# Design review: a minibinder for Deterin

Target, Deterin from Cyclorrhapha: MESPVVNEVAASLGGEKLEVFRKLNLLEQHRVESYKSWPFPETASCSISKMAEAGFYWTGTKRENDTATCFVCGKTLDGWEPEDDPWKEHVKHAPQCEFAKLSCPERNLTVSQFLEILGTVVKGSIEKTCKAFKSSFVRENEKRLDEFTRNQK

Starting design, a 72-residue minibinder: VDEDEEDRFLFRQIIRAIEIIEEGGVDEELADEFFDLLVALREANRSGSPRREKREYKRRFRRLIERILRRQ

Predicted starting complex, target first:
């Protein structure tokens, strides 16, 4: 079954694939670049570098600046302490996460491992997009269906 | 064992190629070819294609990456 949303995501992967990689935070460097206001220095166990290595990108605000989310499983954690080990926290709080289970930095991944992770991330992105479209479609249903009926009949 | 190390090396080359593409180091056609082959390899891996077929995709990928790296 093909839907417009699924086709649009697939086209993004085929046409403007680099921007998709950045939006999905697929590469460690993309996750590093997401951090705009992180309260811990590079000497901390939960430094930006260590957070990104463990799969976390920044999803905080200026007010709540220690919130980060895993690019694979979507687990969002805050309340970090400088001595926290991001891999340990990842495994502890999301033991079913494919990336956490590997506990393997990007530089040590095989192509096969990366492709499995990519598949999981893309599937999750498609599911999230489909849910958003479905909700939006329901809200617009009364207005747009009336317009379609008038115009199509 | 040796295949795992070759596969890790190939992945690091894939990362390097993506960096070059991000910097604008290749034309759009070469970048499209790179990502098309990556998608094809992902589909072969996901569908459980025979090991020989996966190796063929990886070999094509190595050749393409060499073309991208030489544009440095």
């Amino acid at each position: 079954m093909e839907s417009p949303v699924v086709n649009e995501v697939a086209a993004s992967l085929g046409g403007e694939k680099l921007e998709v990689f950045r939006k999905l935070n697929l590469l460690e460097q993309h996750r590093v670049e997401s951090y705009k206001s992180w309260p811990f220095p590079e000497t901390a166990s939960c430094s930006i570098s260590k957070m990104a290595e463990a799969g976390f990108y920044w999803t905080g605000t200026k007010r709540e600046n220690d919130t980060a989310t895993c690019f694979v499983c979507g687990k969002t954690l805050d309340g970090w302490e400088p001595e926290d080990d991001p891999w340990k926290e990842h495994v502890k709080h999301a033991p079913q996460c494919e990336f956490a289970k590997l506990s393997c930095p990007e530089r040590n991944l095989t192509v096969s491992q990366f492709l499995e992770i990519l598949g999981t991330v893309v599937k999750g992105s498609i599911e999230k997009t489909c849910k958003a479209f479905k909700s939006s479609f329901v809200r617009e249903n009364e207005k747009r269906l009336d317009e379609f009926t008038r115009n199509q009949k | 064992v040796d295949e795992d190390e070759e596969d890790r090396f190939l992945f690091r080359q894939i990362i390097r190629a993506i960096e070059i593409i991000e910097e604008g180091g290749v034309d759009e056609e070469l970048a499209d070819e790179f990502f098309d082959l990556l998608v094809a390899l992902r589909e072969a891996n996901r569908s459980g294609s025979p090991r020989r077929e996966k190796r063929e995709y990886k070999r094509r990928f190595r050749r393409l990456i060499e073309r991208i790296l030489r544009r440095q």

The site comprised the target's N-terminal region, including Lys17, Leu18, Phe21 and Arg22, and a later stretch of loop and helix running from Glu106 to Gly119. The binder met it with two helices, the first reaching from the target's Val111 across to His30, and the second lying against its Lys17, Phe21 and Leu115. All structures and binding changes described here came from computational prediction, and none was measured in the lab.

## 1. I18L

In the I18L variant, predicted recognition of the target was poorer than in the starting design. The binder's Ile18 had packed against target Phe21 and Leu27, whereas the variant could not be placed reliably. Leucine is equally large and similarly hydrophobic but branches farther from the backbone, so shape probably mattered here.

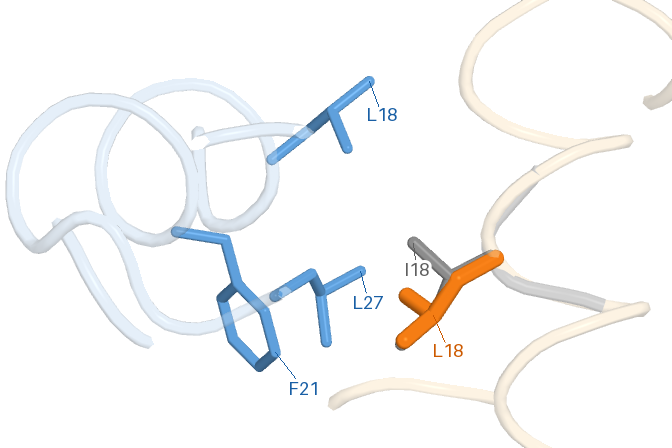
I18L laid onto the earlier pose near target Leu18, Phe21 and Leu27, with the old side chain gray, the new one orange and target residues blue. Each close-up shows one of several predicted models, with close polar atoms joined by dashes; the description keeps to bonds found in a majority of the models.

## 2. D7N and F35E

Following D7N and F35E, the binder was expected to bind less tightly. Its Asp7 had hydrogen-bonded to target Ser112 and the Val111 backbone, while its Phe35 had rested on target Lys17, Leu18 and Phe21. No dependable pose emerged. One substitution removed a charge suited to backbone NH groups and the other put a charge beside hydrophobic residues, so either could have been responsible.

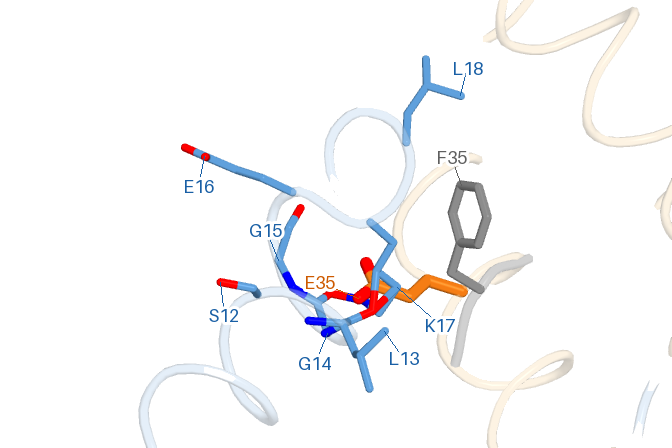
F35E laid onto the earlier pose beside target Glu16, Lys17 and Leu18.

## 3. I14Y

As for I14Y, the modelled binding was far looser. Ile14, on the binder's first helix, had touched target Val111. The variant's position was uncertain, but a large ring with a polar tip may have been too much for a space that suited a compact aliphatic group.

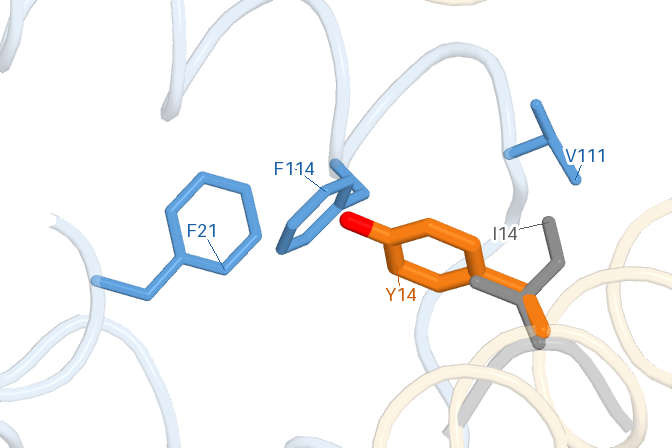
I14Y with target Phe21, Val111 and Phe114.

## 4. F11Y

Adding F11Y was predicted to make binding much weaker. The binder's Phe11 had nestled among target Glu106, Leu109, Thr110, Val111 and Phe114, and the variant found no convincing pose. Tyrosine adds only a hydroxyl, suggesting that this pocket lacked either room or a hydrogen-bond partner for it.

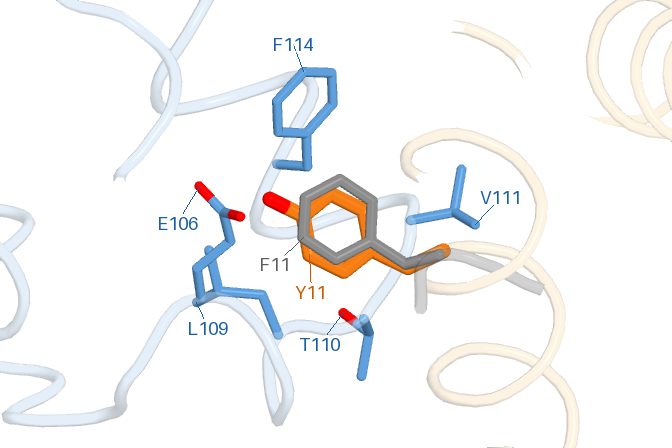
F11Y among target Glu106, Leu109, Thr110, Val111 and Phe114.

## 5. R8H and F35Y

With R8H and F35Y together, computed recognition fell below that of the starting design. The binder's Arg8 had lain along target Asn108 and Thr110, hydrogen-bonding to the Asn108 backbone. Histidine has less reach, and tyrosine added a hydroxyl to the ring that had met target Lys17, Leu18 and Phe21. The pose was unresolved, and the two effects could not be separated.

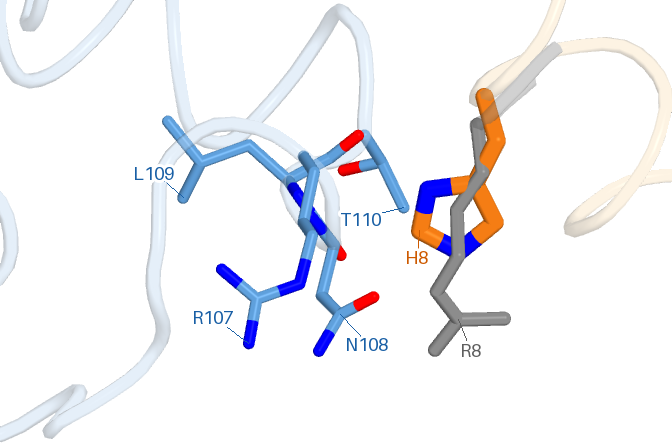
R8H beside the target loop from Arg107 to Thr110.

## 6. E22M

After E22M, the binder was expected to hold the target far less tightly. Its Glu22 had formed a salt bridge with target Arg22 and a hydrogen bond with His30, besides touching Leu18. Methionine could offer packing but not the carboxylate's polar interactions, which plausibly explained why no clear pose remained.

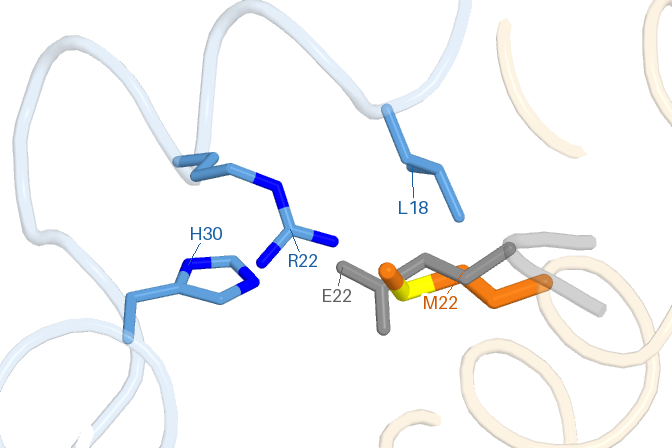
E22M with target Leu18, Arg22 and His30.

## 7. F35Q

For F35Q, the prediction was tighter binding. The binder's Phe35 had packed on target Lys17, Leu18 and Phe21; glutamine kept the Lys17 contact and hydrogen-bonded to the backbone of Glu16 and Leu18. The binder's Ile18 and Ile21 also gained contact with target Leu18. An amide, able to donate and accept hydrogen bonds, apparently suited this loop better than a ring. This variant became the current lead.

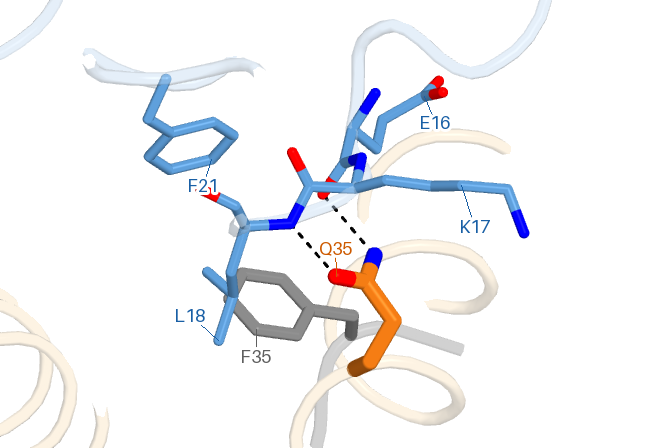
F35Q with target Glu16, Lys17, Leu18 and Phe21.

## 8. L10F

Introducing L10F was expected to weaken binding greatly relative to the current lead. The binder's Leu10 had sat against target Val111, and the variant had no trustworthy placement. As at neighboring binder position 14, an aromatic ring may have crowded that valine.

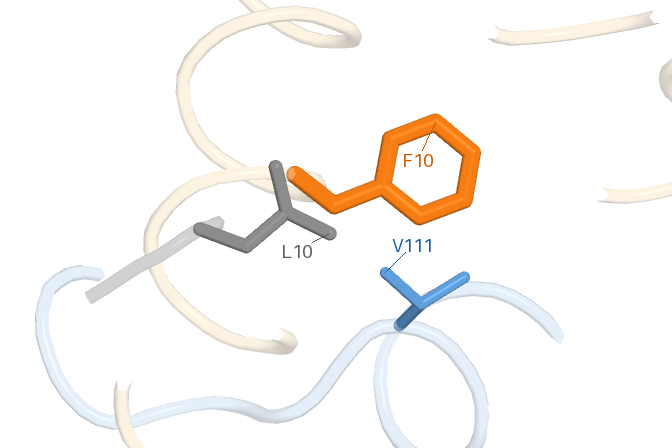
L10F beside target Val111.

## 9. F34N

In the F34N variant, predicted recognition was far poorer than in the current lead. Phe34, on the binder's second helix, had packed on target Leu18. Asparagine is small, polar and a poor helix former, so it may have cost both that contact and some of the binder's own stability. No reliable pose was available to check this.

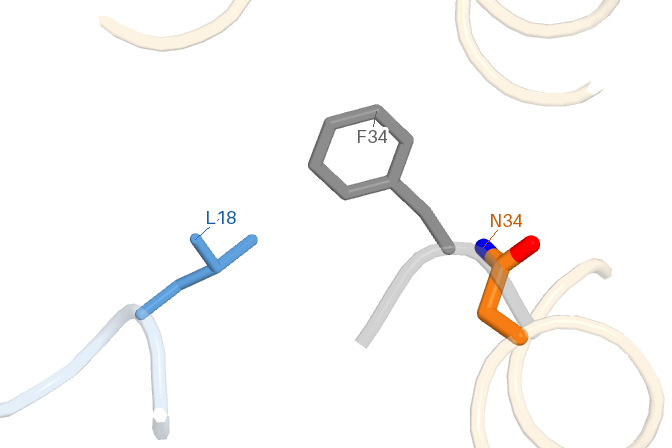
F34N laid onto the earlier pose near target Leu18.

## 10. Q35R and R42K

Following Q35R and R42K, modelled binding was much less tight. The binder's Gln35 had bonded to the target's loop backbone, while its Arg42 had packed on target Glu16, Leu115 and Leu118 and formed a salt bridge with Glu16. The variant's pose was unclear. Arginine near target Lys17 risked repulsion, and lysine lacks arginine's broad, flat tip, but neither substitution was tested alone.

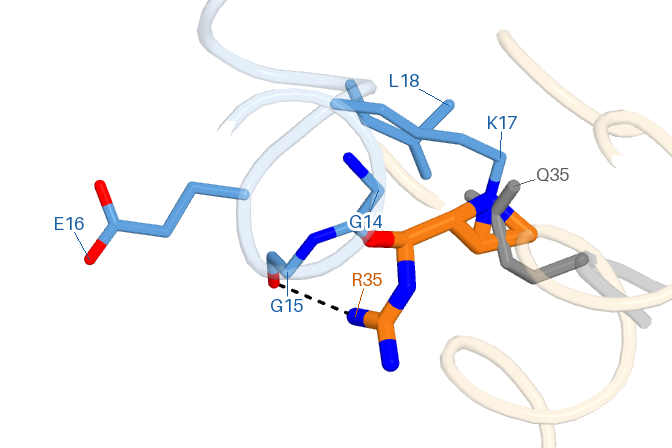
Q35R beside the target loop from Gly14 to Leu18.

## 11. I18V

Turning to I18V, the binder was predicted to bind more loosely. Valine kept the contacts with target Phe21 and Leu27 but lost Leu18. The binder's Gln35 also lost its hydrogen bond to the target's Glu16 backbone, and its Arg42 lost contact with target Leu115. Taken with I18L, this suggested that the position needed both isoleucine's length and its branching.

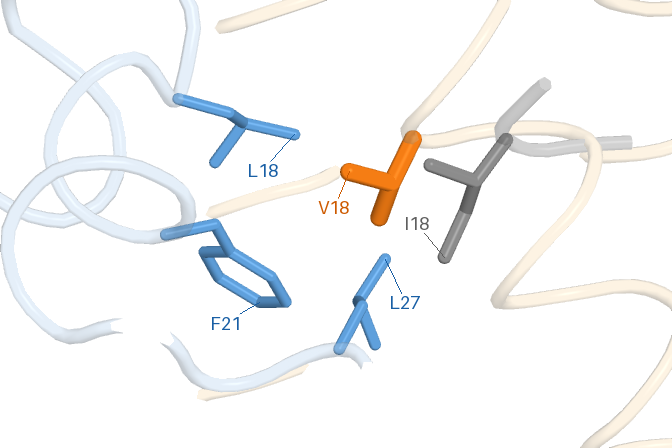
I18V with target Leu18, Phe21 and Leu27.

## 12. N45H

Adding N45H was expected to make binding tighter. In the current lead, the binder's Asn45 had steadily contacted only target Leu115. Histidine spread across Ser112, Leu115 and Glu116 and hydrogen-bonded to Glu116, while the binder's Gln35 gained packing on target Leu18. A polar ring seemed well matched to this partly hydrophobic, partly charged helix face. The variant, carrying F35Q and N45H, became the current lead.

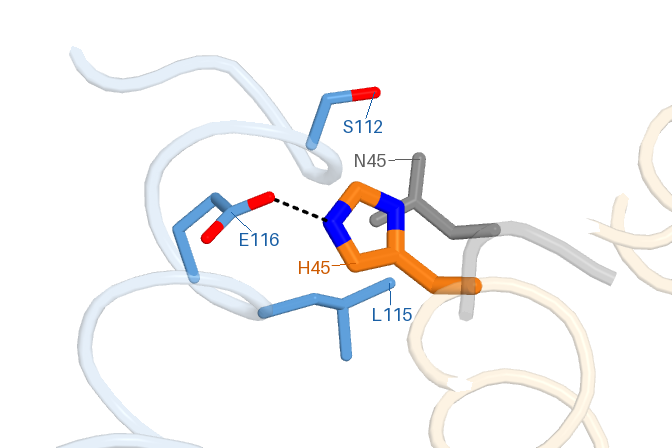
N45H against target Ser112, Leu115 and Glu116.

## 13. E28W

In the E28W variant, computed recognition was about equal to that of the current lead. Neither glutamate nor tryptophan held a steady target contact from this spot on the binder's second helix, which probably explained the indifference. The binder's Arg42 picked up a salt bridge with target Glu16, without evident benefit, and the substitution was not kept.

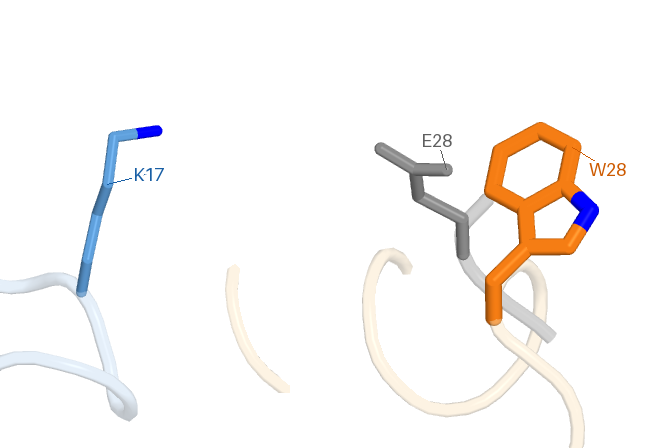
E28W near target Lys17.

## 14. R12V

After R12V, the binder was expected to bind far less tightly. Its Arg12 had packed on target Arg107 and hydrogen-bonded to that residue's backbone, whereas valine only grazed it. The binder's Phe11 gained contact with target Glu106, but this apparently could not replace a long hydrogen-bond donor reaching the loop.

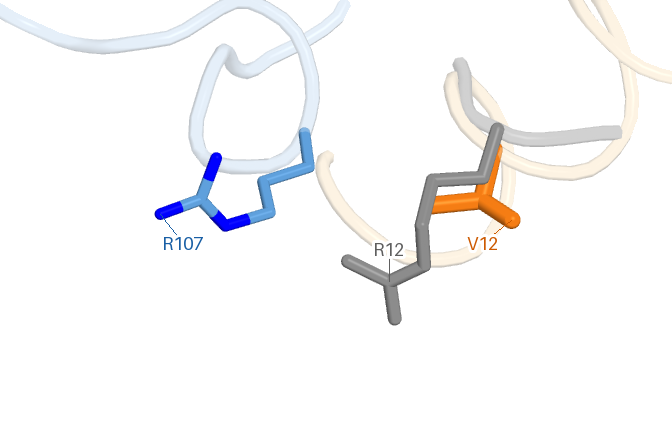
R12V beside target Arg107.

## 15. Q35A

As for Q35A, predicted binding was much looser. In the current lead, the binder's Gln35 packed on target Leu18, which alanine scarcely reached. Alanine also has no amide for the backbone bonds seen earlier. The gain from F35Q therefore probably reflected what glutamine supplied, beyond simply removing a bulky ring.

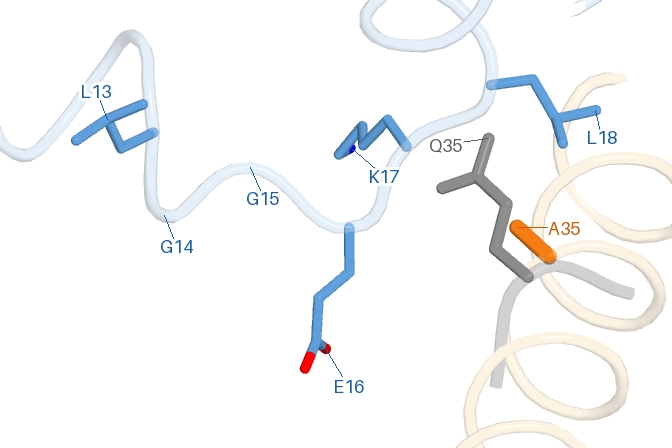
Q35A beside the target stretch from Leu13 to Leu18.

## 16. L41D and R42Y

Adding L41D and R42Y was predicted to weaken binding sharply. Tyrosine kept the contacts of the binder's Arg42 with target Leu115 and Leu118 and added Leu13 and Gly119. At binder position 41, leucine and aspartate alike only brushed target Val111 and Leu115. The contacts thus did not explain the loss. A carboxylate in hydrophobic surroundings was one possible cause, and the tyrosine hydroxyl another.

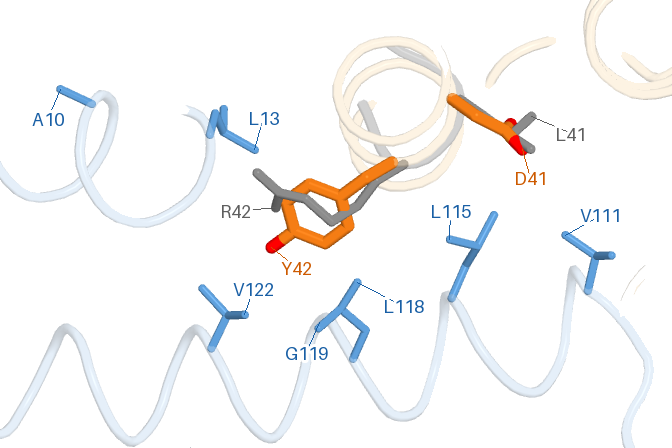
R42Y and L41D with target Leu13, Val111, Leu115, Leu118 and Gly119.

## 17. E22K

In the E22K variant, modelled recognition was far poorer than in the current lead. Lysine put a positive charge where the binder's Glu22 had paired with target Arg22 and His30, and no stable placement was found. Since neutral methionine had also fared badly, loss of the carboxylate was the likely common cause, with repulsion perhaps adding to it.

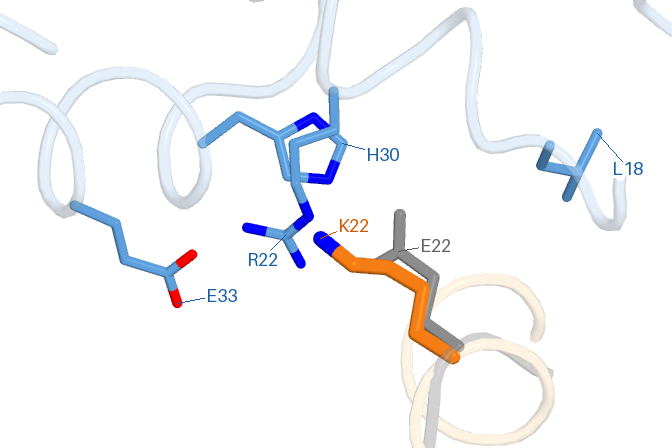
E22K laid onto the earlier pose near target Leu18, Arg22, His30 and Glu33.

## 18. I15F

Following I15F, the binder was expected to bind much less tightly. Its Ile15 had fitted against target Leu27 and Glu106, while the variant's pose was indeterminate. Phenylalanine preserved hydrophobicity, so its bulk and flat shape were the likelier problem, echoing binder positions 10 and 14.

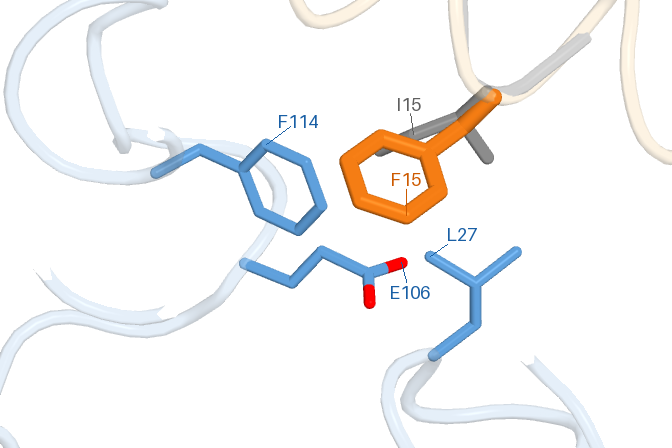
I15F laid onto the earlier pose near target Leu27, Glu106 and Phe114.

## 19. R42F and R46Q

For R42F with R46Q, the prediction was tighter binding. The binder's Arg42 had packed on target Leu115 and Leu118; phenylalanine kept these and added Val9, Leu13 and Gly119, bridging two target helices. The binder's Arg46 had made no steady contact, and glutamine only skimmed target Leu115. Elsewhere, binder Glu28 gained contact with target Lys17, and binder Val39 with target Leu13.

A ring filling this hydrophobic patch was a plausible explanation, although the substitutions were not separated and the similar tyrosine had fared badly alongside L41D. Both were carried forward.

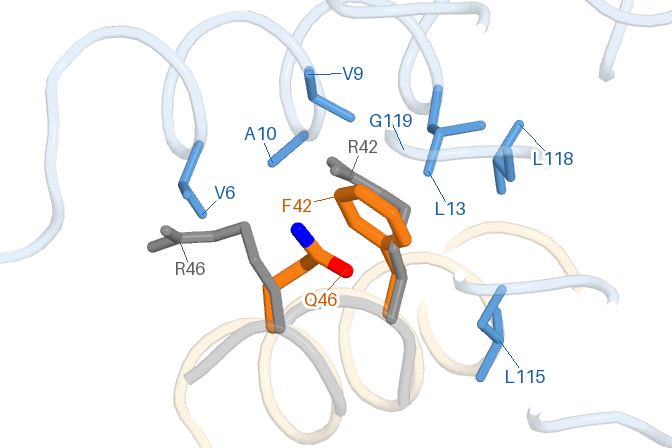
R42F and R46Q with target Val9, Leu13, Leu115, Leu118 and Gly119.

## The final design and what Deterin favored

The best design combined F35Q, R42F, N45H and R46Q, all on the second helix. It was predicted to bind far better than the starting design, with a confidently modelled interface.

Final design: VDEDEEDRFLFRQIIRAIEIIEEGGVDEELADEFQDLLVALFEAHQSGSPRREKREYKRRFRRLIERILRRQ

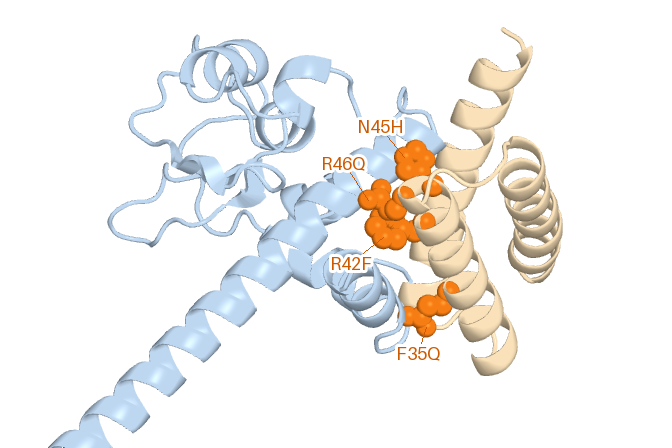
The final complex, with the target pale blue, the binder pale orange and side chains that differ from the start as orange spheres.

On the binder's first helix, the predictions favored a close hydrophobic fit: Leu10 and Ile14 by target Val111, Phe11 against target Leu109, Val111 and Phe114, and Ile15 and Ile18 against target Leu27. Around these they favored an acid at binder position 22 for target Arg22 and His30, and a long donor at position 12 for the target's Arg107 backbone. Binder Asp7 and Arg8 also stayed at the interface, though neither was tested alone.

On the second helix, the predictions favored keeping Phe34 on target Leu18 and placing a polar ring at position 45 by target Leu115 and Glu116. Position 35 did best with glutamine, which in the final model hydrogen-bonded to the backbone of target Leu13 and Gly15. Phenylalanine at 42, between target Leu13 and Leu118, was favored in combination with Gln46.

The predictions argued against aromatic rings at binder positions 10, 14 and 15, a hydroxyl on Phe11, reshaping Ile18, shortening residues 12, 34 or 35, and removing the carboxylate at 22. Charged residues at 35 and 41 were also suspect, though only on the evidence of paired substitutions.